Student: The target is a bacterial transferase hexapeptide repeat protein from Coprobacillaceae: MPILKSACGSCEKGVTIGKQCTISGIKNIKIGKNSSIGGRALILCTRAKLIIGNYVMIGPQVSIITGDHKIDTIGKYMVNVSDDEKVPENDLPVVIEDDVWIGANSTILKGVTIGEGSVVAAGSVVTKNVPAYTIVGGVPAKIIKNRFTDDELKKHRKLKNFKN

The starting binder is a nanobody: QVQLQESGGGLVQPGGSLRLSCAASGSDISRSNVGWYRQAPGKQREPVAISYRIGYITYAEPVKGRFTISRDNAQNKVYLQMNSLKPEDTAVYYCWLLNTYTGEESWGQGTQVTVSS

Here is the predicted structure of the unmutated complex.
């Protein structure tokens, strides 16, 4: 996918993008080093930025959508609500921090920050921010458990920082 | 118990400058996305400038080139330098923080900026 990498807003070293992805708003995408997007992903980020950190693994057939529609206009069909009528909360960036794994067939919606070191289980719909080093899953996604115990996380952070 | 205290607002003539400051307590901004929102009379609150924890900065289109967000993680402060101010910049400016470790949002009480000849 060298054409996609050259067209994105910023792609660092070691980025891979799988085949057959559908990407709208590619100039709004920033991808940190050694991160990957699996094949057949659907990325719709014309409305707000998609910011992906380092060492992120995005599984195949993941959908990421940074825009929304206004649904609360009285007296109009939603298709007839113009862009000028939207509120800022309708179009918000998606931020995926370092060392995140997003399982296959998951959907990430506007305005979500997925915290460092977290895991999104396959087939999840993420509508709210995900705290660091947590595992979330489901529709809508909920916290399942922490990736580490407190002691394991202390060790993990210490060793990771020293082995850079 | 996160507290965000804004300062630096006031009345300024068009073309002038102001520097907003936000002091955070109860949360470490080095673990956070931080920034500024504003709300003009009769309008919805809107993002102005956001400094993401991972190093990216975004600006609302009307303020690009005129406003600069910065942060001082050591002093736990966030700043907004506002240059070439216009009457349409008149609003209450809110400091905003999202702790990316906890997922929790916090808001300041706001500081008034009035740009008027």
């Amino acid at each position: 996918m060298p054409i996609l990498k050259s067209a994105c807003g910023s792609c660092e070293k070691g980025v891979t993008i799988g085949k057959q992805c559908t990407i709208s708003g590619i100039k709004n995408i920033k991808i940190g080093k050694n991160s990957s997007i699996g094949g057949r992903a659907l990325i719709l980020c014309t409305r707000a930025k998609l910011i992906i950190g380092n060492y992120v693994m995005i599984g195949p057939q993941v959908s990421i959508i940074t825009g929304d529609h206004k649904i609360d206009t009285i007296g109009k069909y939603m298709v007839n609500v113009s862009d000028d009528e939207k509120v800022p909360e309708n179009d918000l960036p998606v931020v995926i921090e370092d060392d995140v794994w997003i399982g296959a067939n998951s959907t990430i919606l506007k305005g979500v920050t997925i915290g460092e070191g977290s895991v999104v289980a396959a087939g999840s719909v993420v509508t709210k921010n995900v705290p660091a080093y947590t595992i979330v899953g489901g529709v809508p996604a909920k916290i399942i458990k922490n990736r580490f115990t407190d002691d394991e996380l202390k060790k993990h952070r210490k060793l990771k920082n020293f082995k850079n | 118990q996160v507290q965000l205290q804004e300062s630096g607002g006031g009345l300024v003539q068009p073309g002038g400058s102001l520097r907003l400051s936000c002091a955070a307590s109860g949360s470490d901004i080095s673990r956070s996305n931080v920034g500024w929102y504003r709300q003009a009379p009769g309008k919805q609150r809107e993002p102005v400038a956001i400094s993401y924890r991972i190093g990216y900065i975004t600006y609302a289109e009307p303020v690009k080139g005129r406003f600069t967000i910065s942060r001082d993680n050591a002093q736990n402060k966030v700043y907004l330098q506002m240059n070439s101010l216009k009457p349409e910049d008149t609003a209450v400016y809110y400091c905003w923080l999202l702790n990316t470790y906890t997922g929790e949002e916090s808001w300041g009480q706001g500081t008034q900026v009035t740009v008027s000849s």

Where do they meet?

Tutor: On a target face that includes strand residues Ile51, Val95 and Thr113, with loops carrying Pro93, Glu97, Glu116 and Asn129 through Tyr133. All three nanobody CDRs and some framework take part. Numbering runs sequentially along each chain, without an antibody scheme. Every structure and binding effect here is computed rather than measured.

Student: What does I54K do in CDR2?

Tutor: It is predicted to impair binding. Ile54 rests against the target's Ile51, Val95 and Glu97. Lysine trades that for a salt bridge to Glu116, and the binder's Tyr52, Thr58 and Thr100 lose contacts too. The charge pair apparently cannot repay the lost packing.

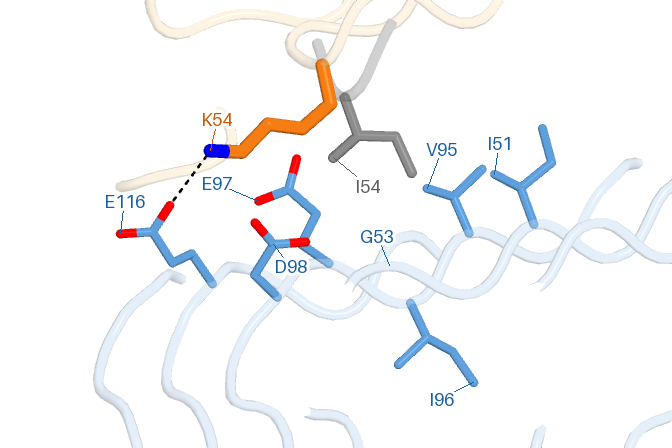
I54K near target Ile51, Val95 and Glu116, with the old side chain gray, the new one orange and target residues blue. Here and below, any dashes link polar atoms that lie close in one sampled model; some don't hold up in repeat predictions, and the text doesn't count them.

Student: And Y101W in CDR3?

Tutor: Predicted binding is about the same, so tyrosine stays. Both residues make a backbone hydrogen bond with the target's Ala132 and lie against Tyr133 and Arg157. Tryptophan also reaches Leu153 but loses the hydrogen bond to Arg157, perhaps an even trade.

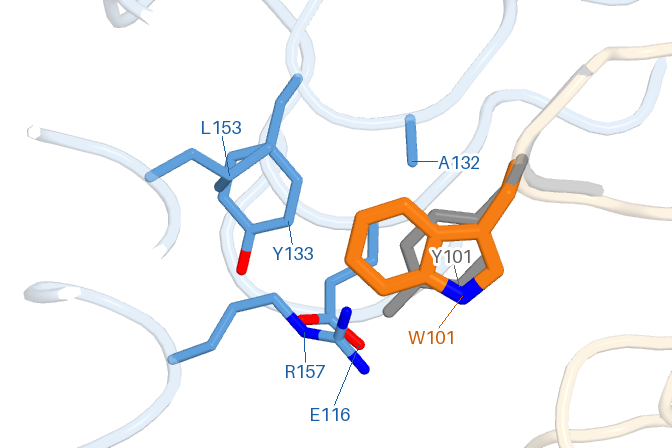
Y101W beside target Ala132, Tyr133, Leu153 and Arg157.

Student: What about Y56F?

Tutor: This mutant is predicted to bind much like the parent, the best design so far, and is not kept. The ring still meets the target's Lys30 and Ile51 and picks up Lys49, which the binder's Thr58 releases. The hydroxyl seems dispensable.

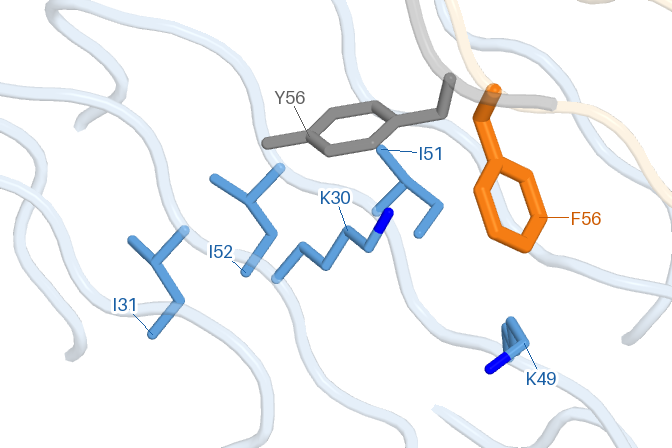
Y56F with target Lys30, Lys49 and Ile51.

Student: How does Y52N fare?

Tutor: It is predicted to impair binding severely. Tyr52 covers the target's Ile51 and Val95, whereas the mutant cannot be placed reliably on the target. A short polar amide is probably a poor cover for that hydrophobic patch.

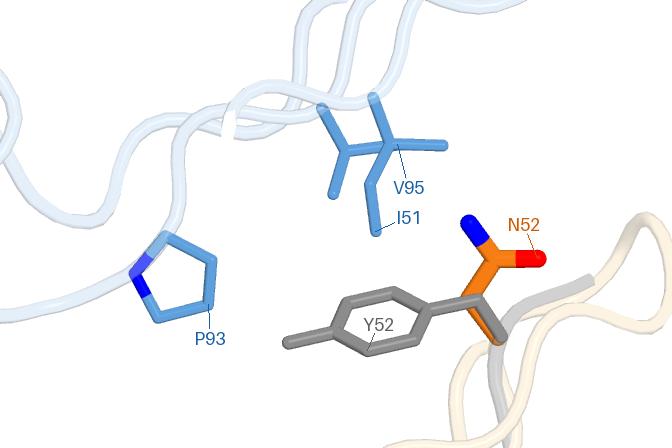
Y52N laid onto the parent's pose, near target Ile51, Pro93 and Val95.

Student: And I54S?

Tutor: This replacement is also predicted to impair binding greatly. With serine in place of the isoleucine that meets the target's Ile51 and Val95, no dependable bound arrangement emerges. Together with lysine, that suggests this position needs hydrophobic bulk.

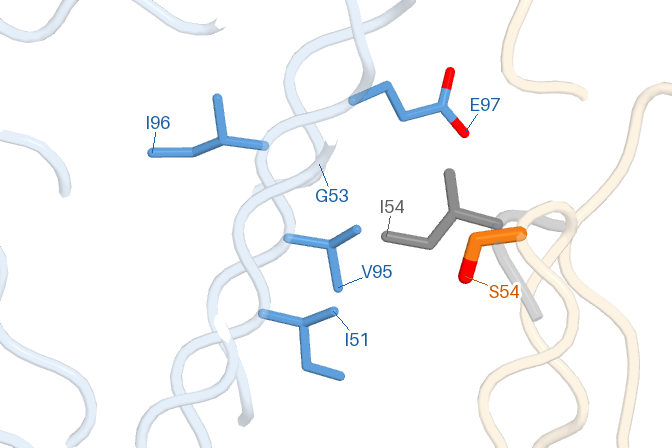
I54S beside target Ile51, Val95 and Glu97.

Student: What happens with Y56G?

Tutor: Predicted binding hardly changes, and the parent stands. Glycine only grazes the target's Lys30 and leaves Ile51, while the binder's Tyr101 stops leaning on target Arg157. Unlike Tyr52, this ring appears to contribute little despite touching the target.

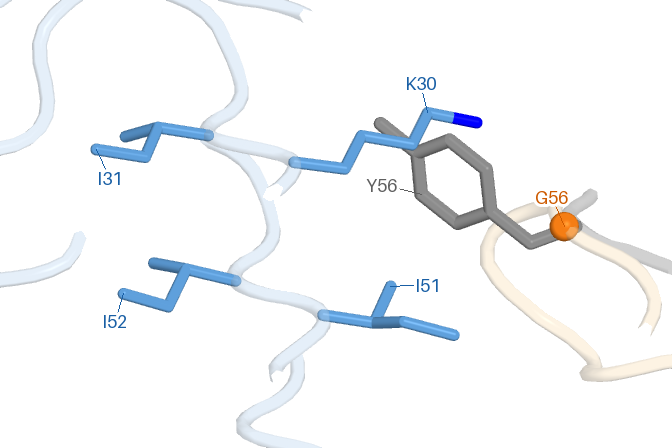
Y56G near target Lys30 and Ile51.

Student: What does L98I do in CDR3?

Tutor: It is predicted to impair binding. Leucine spans the target's Thr113 and Asn129, but isoleucine reaches only Asn129, and contacts shift around the binder's Gln44, Tyr52 and Tyr56. Branching closer to the backbone may spoil the fit, even at equal size.

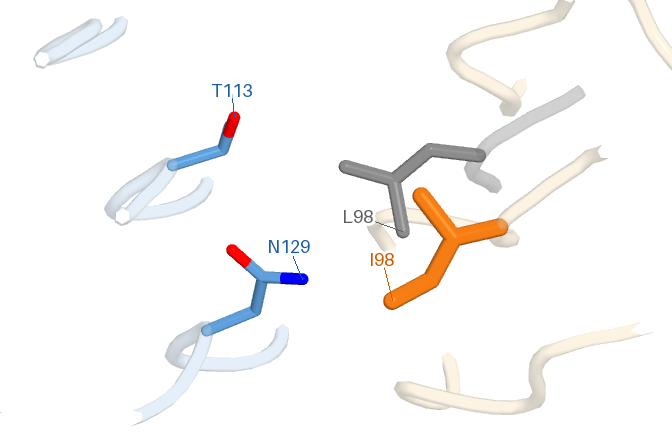
L98I with target Thr113 and Asn129.

Student: And G103N?

Tutor: The prediction is essentially unchanged, so asparagine is not adopted. Gly103 just brushes the target's Asn129 and Pro131. Asparagine settles against both and hydrogen-bonds to the Asn129 backbone, but the binder's Leu98 loses its contact there, possibly cancelling the gain.

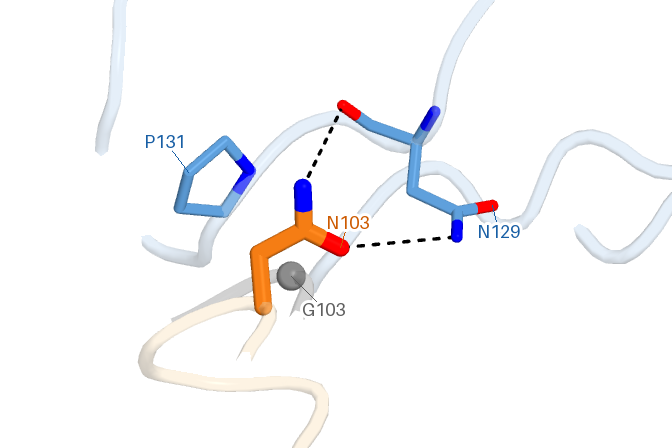
G103N beside target Asn129 and Pro131.

Student: What about G103A?

Tutor: Alanine is predicted to improve binding, and this mutant becomes the parent. It turns glycine's faint touch on the target's Asn129 and Pro131 into steady packing, with nothing lost elsewhere. A methyl group plausibly fills the gap without displacing neighbours, and may also stiffen the loop.

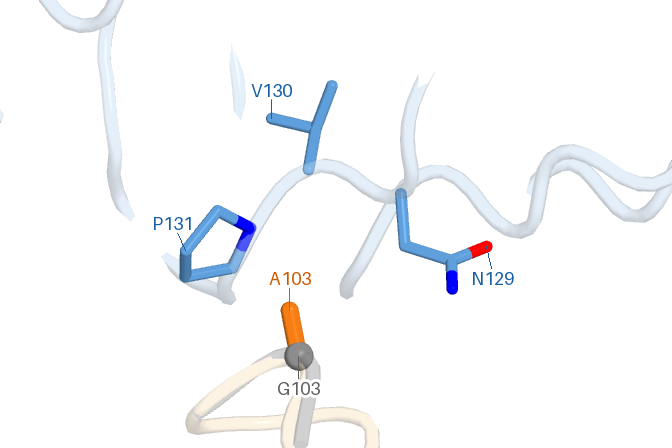
G103A with target Asn129, Val130 and Pro131.

Student: How does T58Y fare in CDR2?

Tutor: It is predicted to improve binding and joins Ala103 in the parent. Threonine meets the target's Lys49, whereas tyrosine lies against Leu92 and Pro93, nonpolar surfaces that suit an aromatic ring. The binder's Pro47 and Tyr56 gain target Glu89 and Pro93 respectively, while some other contacts lapse, including Tyr52 with target Ile51. The benefit may therefore involve a shift toward this loop.

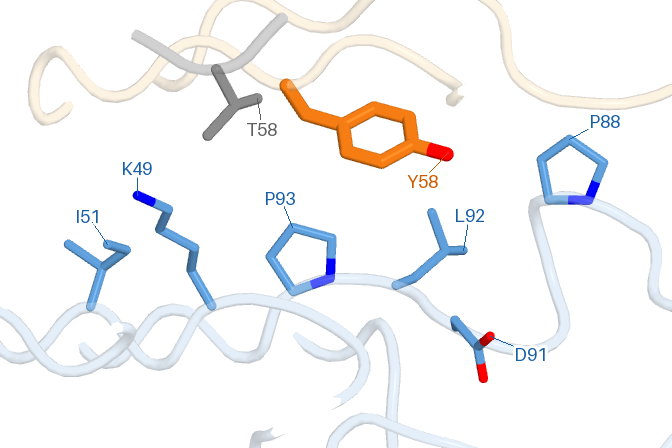
T58Y near target Lys49, Leu92 and Pro93.

Student: And A103Y?

Tutor: This one is predicted to impair binding sharply. Tyrosine retains alanine's partners, adds the target's Lys128 and hydrogen-bonds to the Asn129 backbone. However, the binder's Tyr101 loses its backbone hydrogen bond with target Ala132, and Tyr52 comes off target Pro93. The bulky ring probably wins local contacts at the expense of the overall fit.

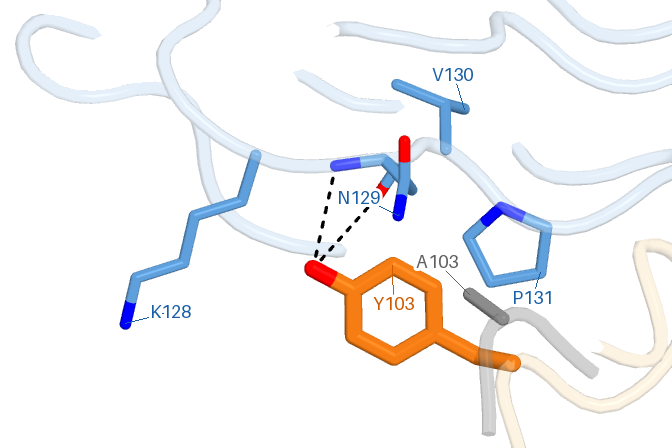
A103Y beside target Lys128, Asn129 and Pro131.

Student: What does R53N do?

Tutor: Predicted binding stays about level, and the parent keeps arginine. Its salt bridges with the target's Glu97 and Glu116 give way to a hydrogen bond to Glu97, which the binder's Ile54 no longer touches. Those bridges may be worth little because water competes for charged groups.

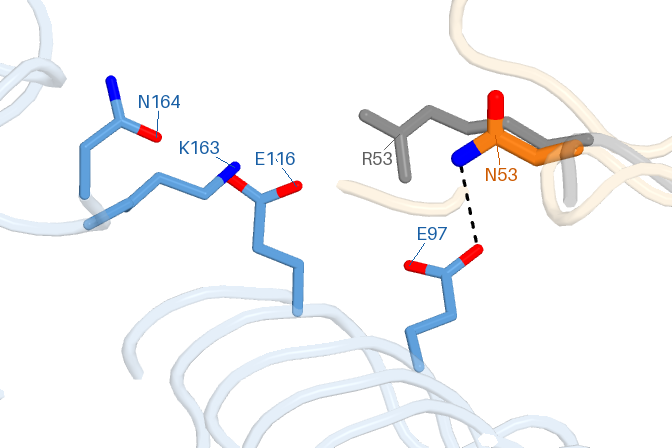
R53N with target Glu97 and Glu116.

Student: What about N33Y in CDR1?

Tutor: The replacement is predicted to impair binding heavily. Asn33 hydrogen-bonds to the target's Thr113. Tyrosine bonds to Glu97 instead and presses against both, while the binder's Tyr58, Leu98 and Thr100 lose contacts. There may be too little room for a ring here.

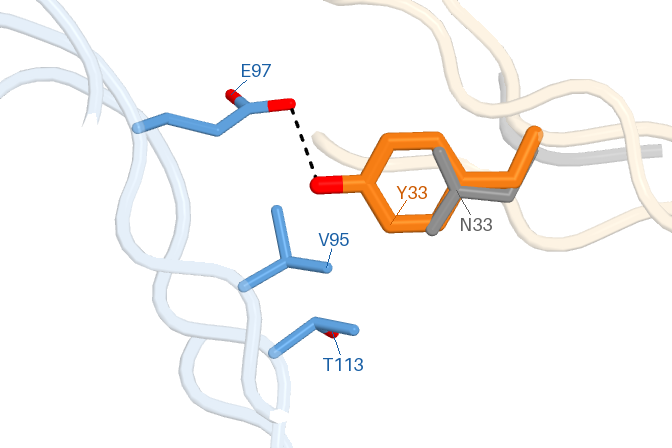
N33Y near target Val95, Glu97 and Thr113.

Student: And Y52K?

Tutor: Lysine is predicted to impair binding severely. In this parent, Tyr52 sits on the target's Pro93 and Val95, and the mutant has no trustworthy placement. A flexible, charged side chain presumably cannot stand in for a flat ring on that nonpolar surface.

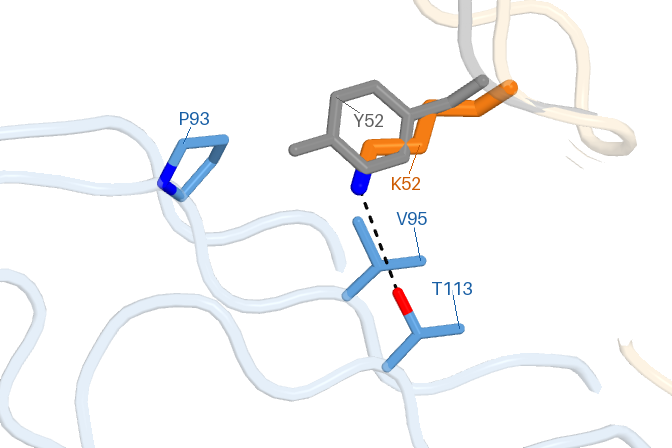
Y52K with target Pro93, Val95 and Thr113.

Student: How does E105K fare in CDR3?

Tutor: It is predicted to improve binding and is carried forward. Glu105 has no lasting target contact, and lysine only skims the target's Asn129, although the binder's Thr100 gains packing against target Thr113. These contacts do not really explain the result. Less repulsion from the site's acidic residues is one possibility.

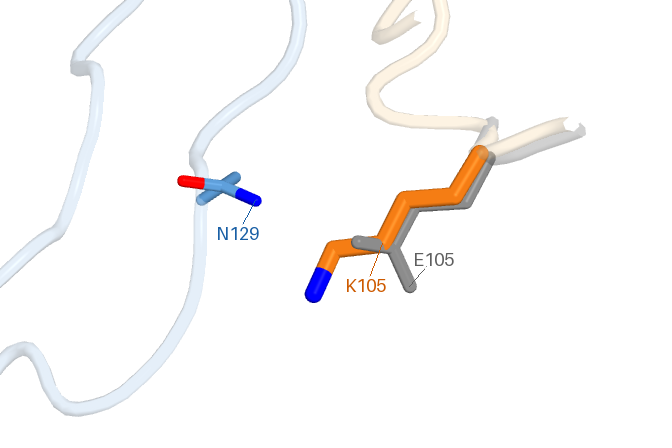
E105K beside target Asn129.

Student: What does Y52N do in this parent?

Tutor: Again it is predicted to impair binding greatly. Without the ring that covers the target's Pro93 and Val95, the nanobody's placement is uncertain. The accumulated replacements apparently cannot compensate, so Tyr52 stays.

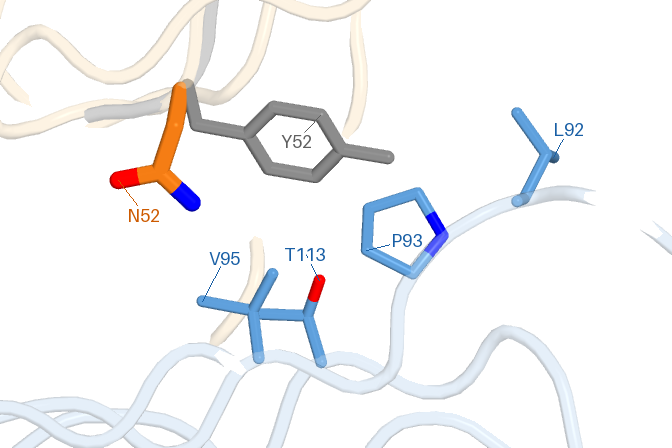
Y52N laid onto the current parent's pose, near target Leu92, Pro93 and Val95.

Student: Which design is best overall?

Tutor: The one carrying G103A, T58Y and E105K, which together are predicted to improve binding greatly over the start: QVQLQESGGGLVQPGGSLRLSCAASGSDISRSNVGWYRQAPGKQREPVAISYRIGYIYYAEPVKGRFTISRDNAQNKVYLQMNSLKPEDTAVYYCWLLNTYTAEKSWGQGTQVTVSS

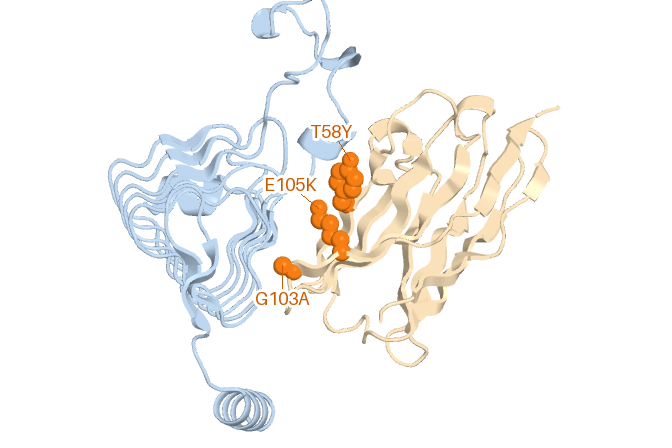
The final complex, with the target pale blue, the binder pale orange and side chains that differ from the start as orange spheres.

Student: So what does this target want from a binder?

Tutor: The predictions favor nonpolar cover for the target's Ile51, Leu92, Pro93 and Val95, supplied by aromatic rings at binder positions 52 and 58 and isoleucine at 54. In CDR3 they favor leucine over isoleucine at 98, a small alanine at 103 and lysine over glutamate at 105. Either tyrosine or tryptophan serves at 101, where the backbone bonds to target Ala132. At binder position 33, a compact hydrogen-bonding asparagine suits target Thr113, while positions 53 and 56 tolerate the replacements tried.

They argue against small polar or charged residues at binder positions 52 and 54, and against bulky rings at 33 and 103, where new contacts come at the cost of existing ones.